Interviewer: How does a binder grip a mostly helical surface where aromatic and aliphatic side chains lie among charges of both signs? That is the problem posed by the ENTH domain of the yeast clathrin coat assembly protein AP180A.

The target sequence is: MTTYFKLVKGATKIKSAPPKQKYLDPILLGTSNEEDFYEIVKGLDSRINDTAWTIVYKSLLVVHLMIREGSKDVALRYYSRNLEFFDIENIRGSNGSASGDMRALDRYDNYLKVRCREFGKIKKDY

The starting nanobody is: QVQLVETGGGLVQPGGSLRLSCTASGFTFSIFNMNWVRQAPGKGLEWLSRIGRKGRYTKYADSVKGRFTISRDNAKNTLYLQMNSLQPDDTAVYFCAREGIFSIGEEGTFDSWGQGTQVTVSS

This is the structural model for those sequences.
């Protein structure tokens, strides 16, 4: 039995290669079940707070894929009410802002934060 | 089993202060947004305040803004409400509430509640 924590770690390995489908496909399927989604979120919360660029980037990528490919609006509904996820202070404290990789990470992080925030505004007004 | 227990209520004079606590157990406290809600005698529920799971994002009802402060300590699994400048209209049972993971809107759907703690503001 593969836990969702192990799947999230597999999808966010420190390697430069993209996450493998064997980790992504069960995660995306898990977005359709509330208890499975809790475990996915808990795993991502651990990984997003890493100091390694690739782990943090892949954590953001997994969230992005859950938004695009996951069950309905589950990830958007969750992260629009949990914008603090995108406060990636641990890696900023470790690496500073000088590298091009950190600037790219910051842009991607902000893009996802804004996308989730705007979703929350539309659902509120509706 | 999910459990939320409010403490810190009591009798206080107008203008006084109280600090409420809500101790959580049976779930991972640090991944849930938390709320305070009150019910005055003979009235419906009134949402008061919300705090994000990391404690950085807070929101208040207009009726308590500037007088009440929500905070949390995730290491202690505890939610707090500091209440200042209390008036008789603040007399109510105060509940902490866990926000459901699939909540819609600002006030959200609450999936777990405490038993409440009575606050009475009276001369």
């Amino acid at each position: 039995m593969t836990t969702y924590f192990k799947l999230v770690k597999g999808a966010t390995k420190i390697k430069s290669a993209p996450p493998k489908q064997k980790y992504l496909d069960p995660i995306l399927l898990g977005t359709s079940n509330e208890e499975d989604f809790y475990e996915i979120v808990k795993g991502l919360d651990s990984r997003i707070n890493d100091t390694a660029w690739t782990i943090v980037y892949k954590s953001l990528l997994v969230v992005h894929l859950m938004i695009r490919e996951g069950s309905k609006d589950v990830a958007l509904r969750y992260y629009s009410r949990n914008l603090e996820f995108f406060d990636i202070e641990n890696i900023r404290g470790s690496n500073g802002s000088a590298s091009g990789d950190m600037r790219a990470l910051d842009r991607y992080d902000n893009y996802l934060k804004v996308r989730c925030r705007e979703f929350g505004k539309i659902k509120k007004d509706y | 089993q999910v459990q939320l227990v409010e403490t810190g209520g009591g009798l206080v004079q107008p203008g006084g202060s109280l600090r409420l606590s809500c101790t959580a157990s049976g779930f991972t406290f640090s991944i849930f947004n938390m709320n305070w809600v009150r019910q005055a005698p003979g009235k419906g529920l009134e949402w008061l305040s919300r705090i994000g799971r990391k404690g950085r994002y807070t929101k208040y009802a207009d009726s308590v803004k500037g007088r009440f402060t929500i905070s949390r300590d995730n290491a202690k699994n505890t939610l707090y409400l500091q209440m200042n400048s209390l008036q008789p209209d603040d007399t109510a049972v105060y509940f902490c509430a866990r926000e459901g993971i699939f909540s819609i809107g600002e006030e959200g759907t609450f999936d777990s509640w405490g038993q409440g703690t009575q606050v009475t503001v009276s001369s």

Designer: It has to cover the nonpolar groups while leaving the charged ones a partner or access to water. The structures and binding effects here, however plausible, are computed rather than measured. Numbering runs sequentially along each chain, without an antibody scheme.

Interviewer: How would you categorise E106D in the binder's CDR3: affinity-enhancing, reducing or neutral?

Designer: Neutral, by prediction. E106 has no steady contact with the target. Aspartate keeps its charge on a shorter side chain, but the mutant has no reliable pose to interpret. The start remains the running best.

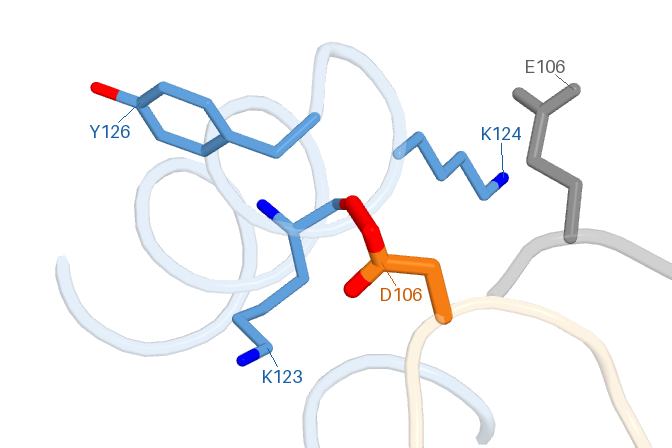
E106D near target K123, K124 and Y126, with the old binder laid onto the new pose, the old side chain gray, the new one orange and target residues blue. The close-ups each come from a single predicted structure, whose polar contacts are dashed; the discussion ignores those that don't recur across predictions.

Interviewer: Compared with the running best, does I101M/E106Q improve binding?

Designer: No, predicted binding is on a par, so neither CDR3 replacement is kept. I101 rests against target F37, Y38 and Y78. Methionine is also nonpolar and might serve similarly, though its placement is uncertain.

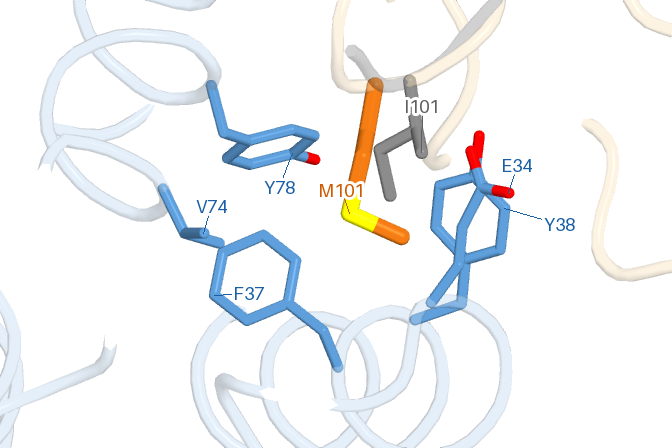
I101M with target E34, F37, Y38, V74 and Y78.

Interviewer: Is N33H/K54H/F102W/I104D a gain or a loss?

Designer: A predicted loss. In the start, binder N33 hydrogen-bonds to target R81 and N82, K54 to target E84, and F102 lies against target E34 and V74, while I104 grazes target R77. With all three loops altered and no dependable pose, I cannot single out a cause.

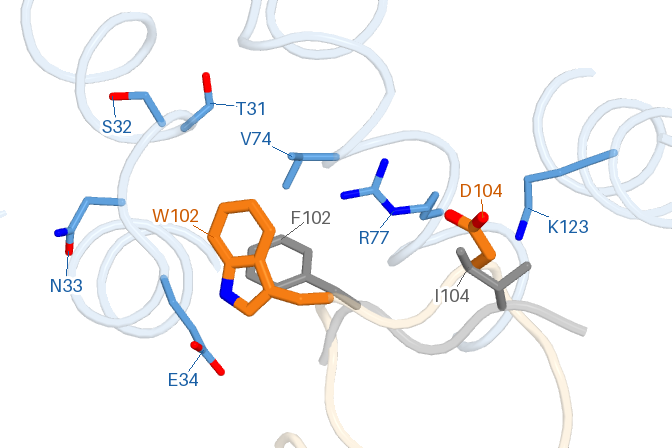
F102W and I104D with target T31, S32, N33, E34, V74, R77 and K123.

Interviewer: Which category fits I31Y/R50K/F102V/I104E?

Designer: Affinity-reducing, in the model. These replacements alter I31, which meets target Y38, and R50, which bonds to the target's R81 backbone. They also shrink F102 and put a charge at 104. Any might matter, and the new contacts are unresolved.

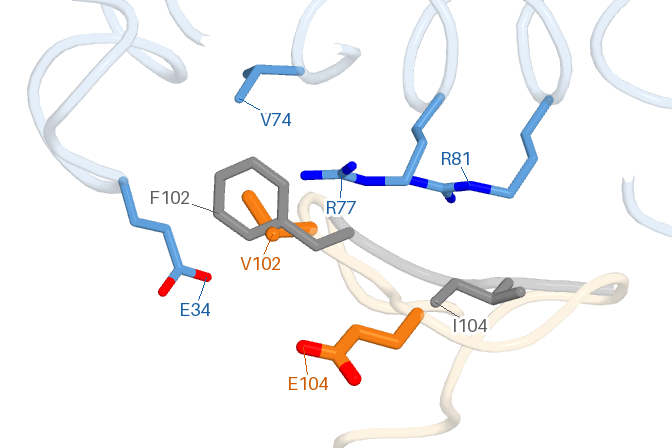
F102V and I104E with target E34, V74, R77 and R81.

Interviewer: Does N33S alone, in CDR1, improve on the running best?

Designer: Yes, predicted binding improves greatly, and this becomes the running best. Serine keeps the hydrogen bond to target N82 and gives up the one to the R81 backbone. Elsewhere, binder I31, Y57 and I101 gain contacts with target V41, D87 and R77, respectively. I infer that the smaller side chain lets the surrounding loops settle better.

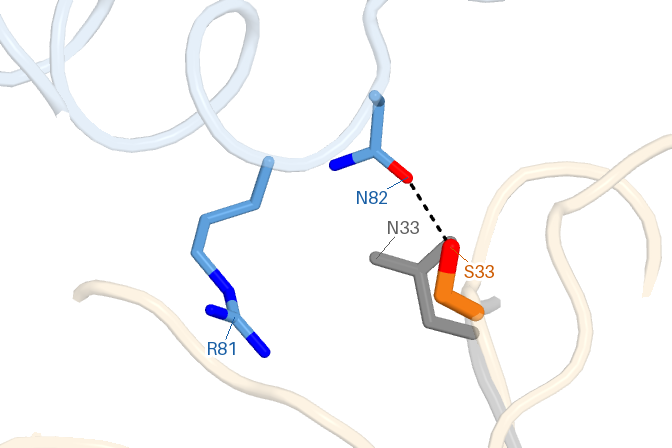
N33S with target R81 and N82.

Interviewer: Would you call S33A/I101P a gain or a loss?

Designer: Seemingly a wash in predicted binding, and it is not carried forward. Alanine cannot make the side-chain hydrogen bond to target N82, but it stays small. Proline loses target F37 while still covering Y38, V74, R77 and Y78. Both may be tolerated, or their effects may cancel.

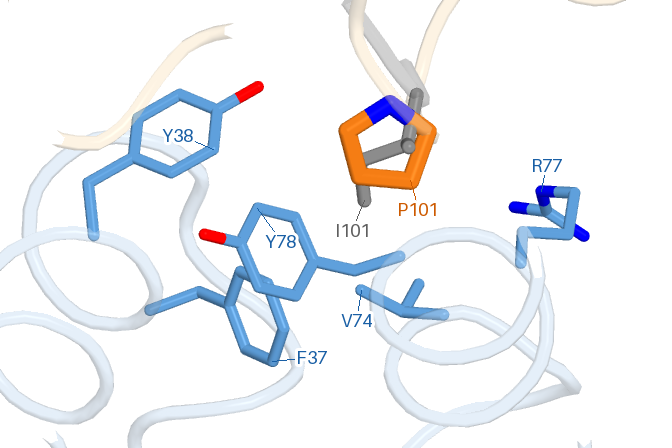
I101P with target F37, Y38, V74, R77 and Y78.

Interviewer: How do you classify I31K in CDR1?

Designer: As strongly affinity-reducing, by prediction. I31 sits against target Y38 and V41, with its backbone bonded to Y78. The lysine mutant cannot be placed with confidence, but a likely cost is stripping water from a charge on that nonpolar patch.

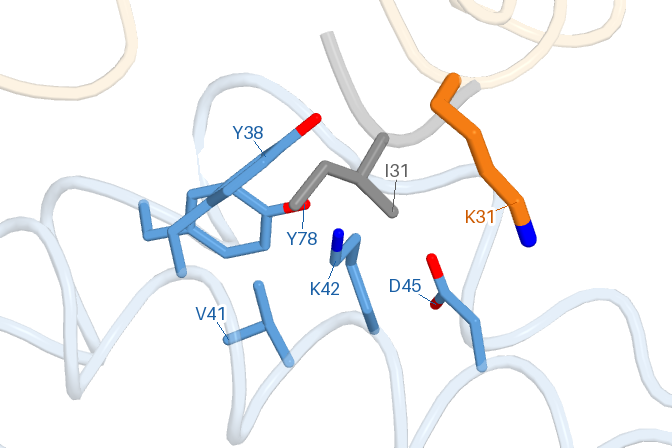
I31K with target Y38, V41, K42, D45 and Y78.

Interviewer: Does S33N/R53L/R56S/Y57E bind better than the running best?

Designer: No, it is computed to be about level, so nothing is kept. Binder N33 regains its bond to the target's R81 backbone. In CDR2, L53 loses the salt bridge to target D45, S56 trades one with target E89 for a hydrogen bond to E84, and E57 loses the bond to target D87. The backbone bonds from these CDR2 positions to target E84 survive. Gains and losses may be offsetting each other.

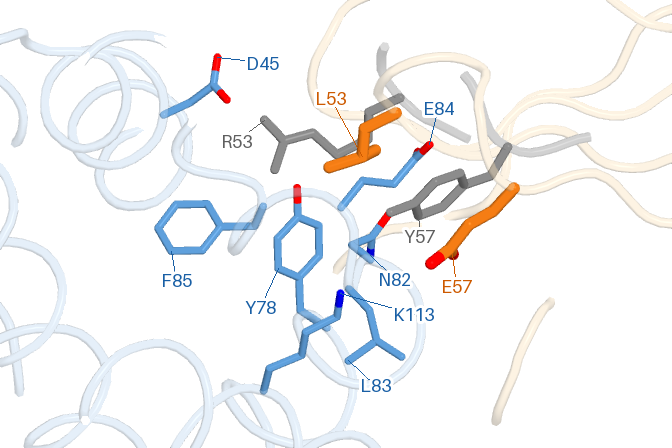
R53L and Y57E with target D45, Y78, N82, L83, E84, F85 and K113.

Interviewer: And S33E/R53K, gain or loss?

Designer: A large predicted loss. E33 forms a salt bridge with target R81 in place of the bond to N82, and K53 preserves the bridge to target D45. However, binder R50 loses its bond to the R81 backbone, and I101 leaves target F37 and Y78. Glutamate may be too bulky here, although this pair does not isolate it.

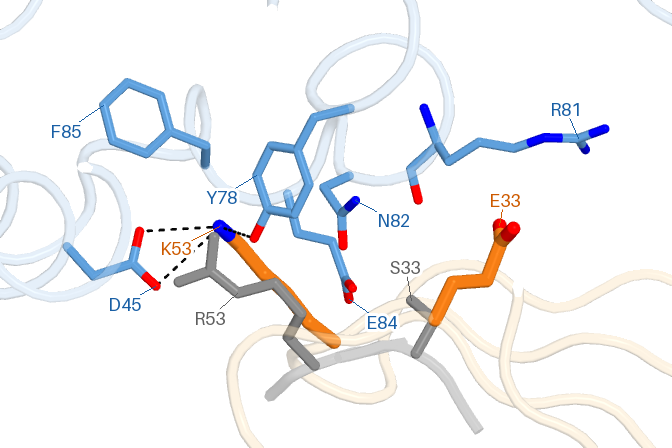
R53K and S33E with target D45, Y78, R81, N82, E84 and F85.

Interviewer: Where does R56S/Y57E/F102L/I104T fall?

Designer: It is predicted to enhance affinity, and all four replacements enter the running best. S56 adds a hydrogen bond to target E84, while E57 keeps its backbone bond there despite bringing like charges together. In CDR3, L102 still covers target E34, F37 and V74 and gains a backbone bond to R77. T104 also leans on target R77, where isoleucine had no steady contact. The credit belongs to the group.

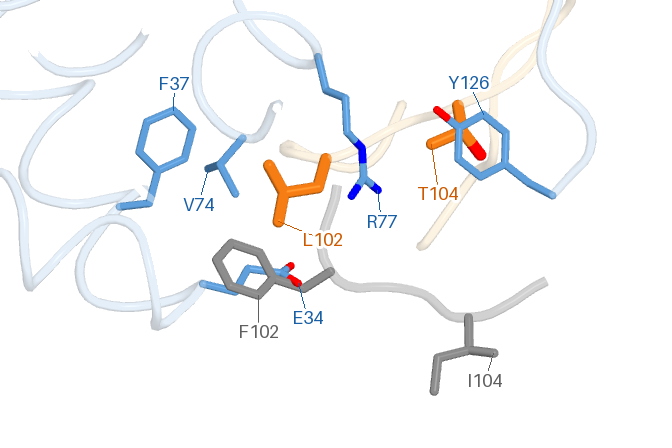
F102L and I104T with target E34, F37, V74, R77 and Y126, the old binder laid onto the new pose.

Interviewer: Is binding improved by S30K/E106D?

Designer: No, it is predicted to be on a par, and the running best stands. In CDR1, K30 turns a glancing contact with target D45 into a salt bridge. D106 bonds to target R81 and the K124 backbone, where glutamate only brushed R81. Such polar contacts may merely repay the cost of displacing water.

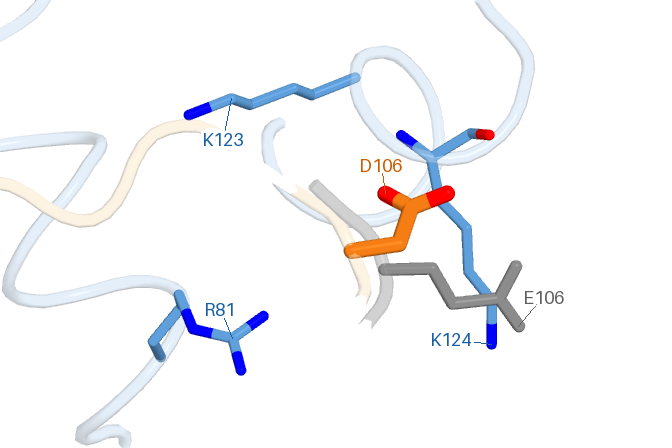
E106D with target R81, K123 and K124.

Interviewer: In your view, is R53A/L102F a gain or a loss?

Designer: A predicted gain, giving a new running best. A53 keeps the backbone bond to target E84 but sheds arginine's contacts with D45, Y78 and N82. The restored F102 adds target Y38 to its packing, and binder I101 gains backbone bonds to Y38 and R77. Aromatic packing or relief from a bulky arginine could be responsible. Either way, the D45 salt bridge looks dispensable here.

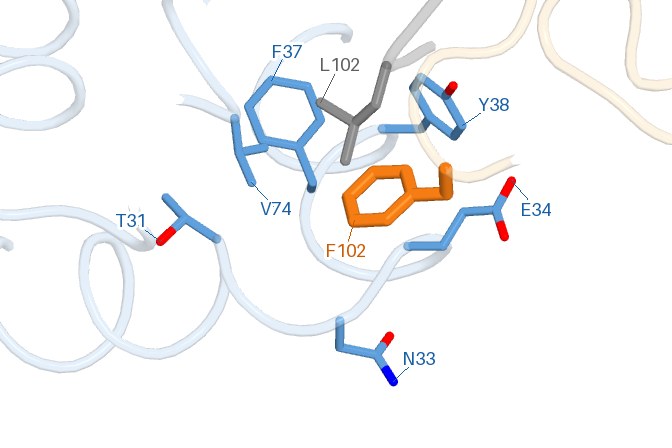
L102F with target T31, N33, E34, F37, Y38 and V74, the old binder laid onto the new pose.

Interviewer: How would you categorise I101D?

Designer: Affinity-reducing, according to the prediction. Isoleucine fits against target F37, V74, R77 and Y78. Aspartate retains only the Y78 packing, though it adds hydrogen bonds to Y38 and the Y78 backbone and a salt bridge to R81. These apparently do not compensate for the lost nonpolar cover.

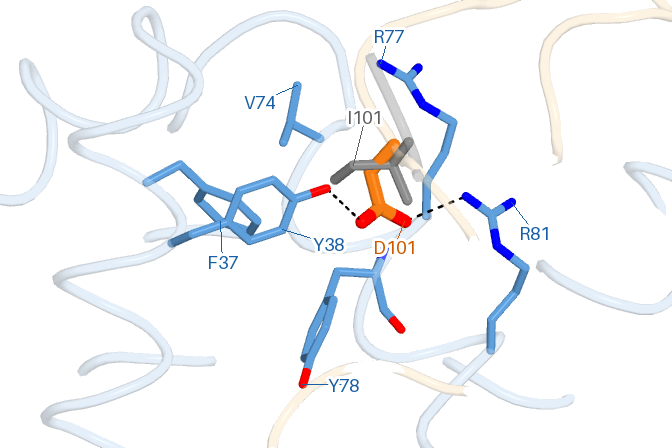
I101D with target F37, Y38, V74, R77, Y78 and R81.

Interviewer: Does R50Q, in CDR2, improve on the running best?

Designer: No, predicted binding declines sharply. R50 hydrogen-bonds to the backbone of target R81 despite their like charges. Glutamine removes the repulsion but scarcely reaches R81, and binder I101 loses target F37. Arginine's reach and backbone bond seem to outweigh the charge penalty.

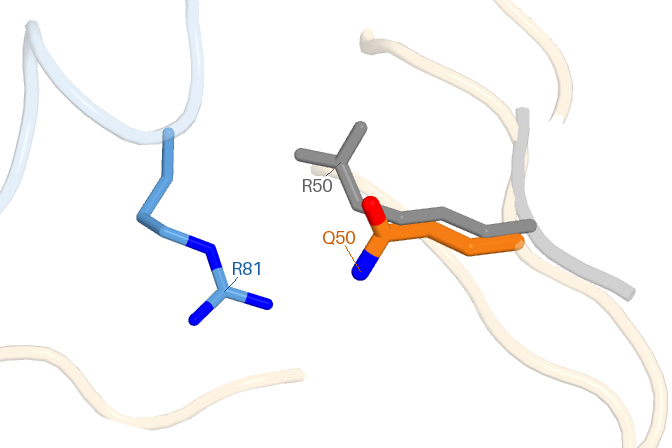
R50Q with target R81.

Interviewer: Is S33N by itself a gain or a loss?

Designer: A large loss, as computed. Asparagine keeps the bond to target N82 and adds one to the R81 backbone, but I101 loses its backbone bond to target R77, and F102 leaves target E34. This mirrors N33S and suggests that fit at 33 matters more than an extra hydrogen bond. In the earlier mutant containing S33N, the CDR2 replacements may have masked its cost.

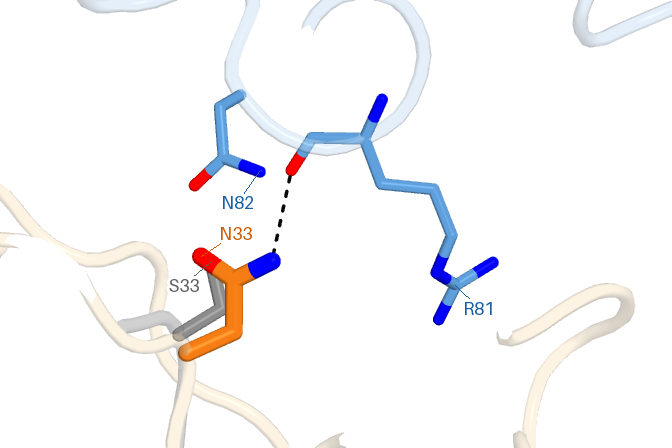
S33N with target R81 and N82.

Interviewer: Enhancing, reducing or neutral for E57D/I101R?

Designer: Strongly reducing, in the prediction. D57 holds target E84 much as glutamate does. R101, though, abandons target F37, R77 and Y78 and reaches toward T31 and E34, while binder F102 loses E34 and V74. That points to the arginine, although it is not isolated here.

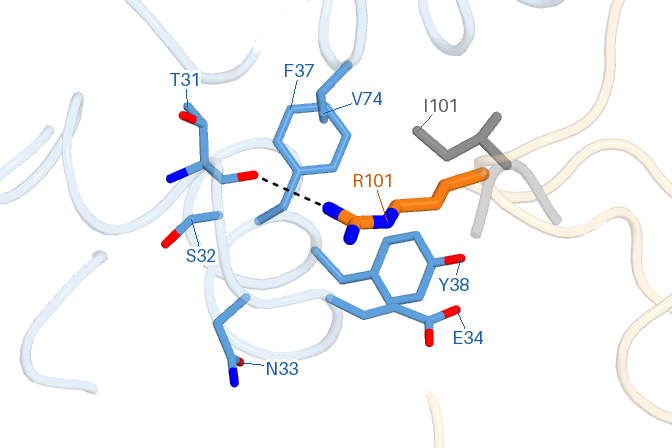
I101R with target T31, S32, N33, E34, F37, Y38 and V74.

Interviewer: Does the I31E mutant bind better than the running best?

Designer: No, modelled binding is far weaker. Glutamate still touches target V41 and K42, but loses isoleucine's packing against Y38 and D45 and puts a negative charge beside D45. Since lysine also fares badly, this position seems to need nonpolar character more than either charge.

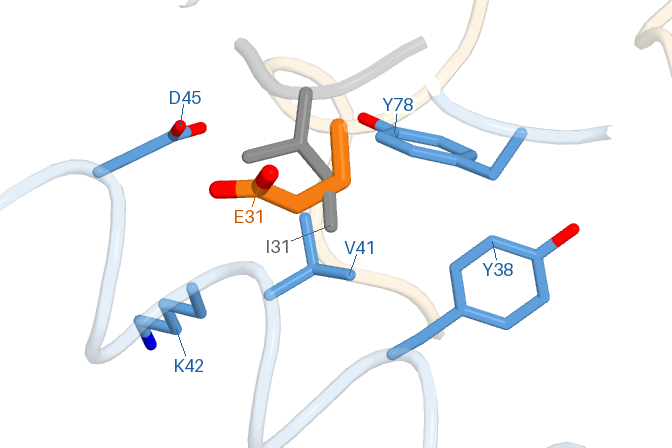
I31E with target Y38, V41, K42, D45 and Y78.

Interviewer: Which design is best overall?

Designer: The one carrying N33S/R53A/R56S/Y57E/I104T, with phenylalanine back at 102. It is predicted to bind far better than the start, and its interface is modelled with confidence.

Its sequence is: QVQLVETGGGLVQPGGSLRLSCTASGFTFSIFSMNWVRQAPGKGLEWLSRIGAKGSETKYADSVKGRFTISRDNAKNTLYLQMNSLQPDDTAVYFCAREGIFSTGEEGTFDSWGQGTQVTVSS

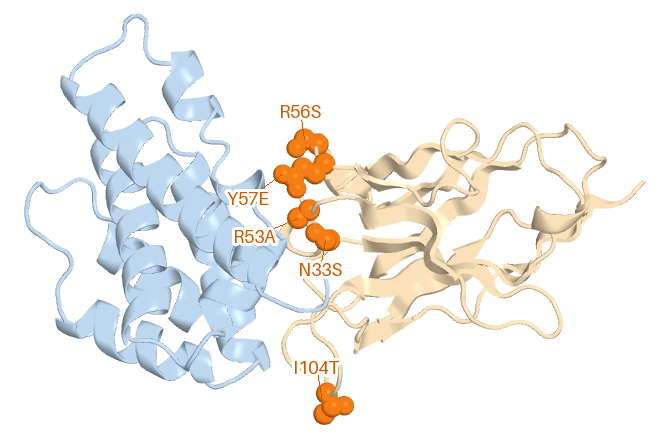
The whole final complex, with the target pale blue, the binder pale orange and side chains that differ from the start as orange spheres.

Interviewer: So what does this target want from a binder?

Designer: The predictions favor nonpolar side chains over target F37, Y38, V41, V74 and Y78, supplied by binder I31, F32, I101 and F102. They favor a small residue at binder position 33, with serine bonding to target N82. Around target R81, they favor keeping R50 for its bond to the backbone, alongside the salt bridge from binder E99. Binder residues 53 to 57 hold target E84 mostly through their backbone, which may explain why several side chains there can vary.

They argue against charges at 31 or 101, asparagine and probably glutamate at 33, and glutamine at 50. On this surface, an added salt bridge or hydrogen bond is not expected to help if it comes at the cost of the nonpolar packing.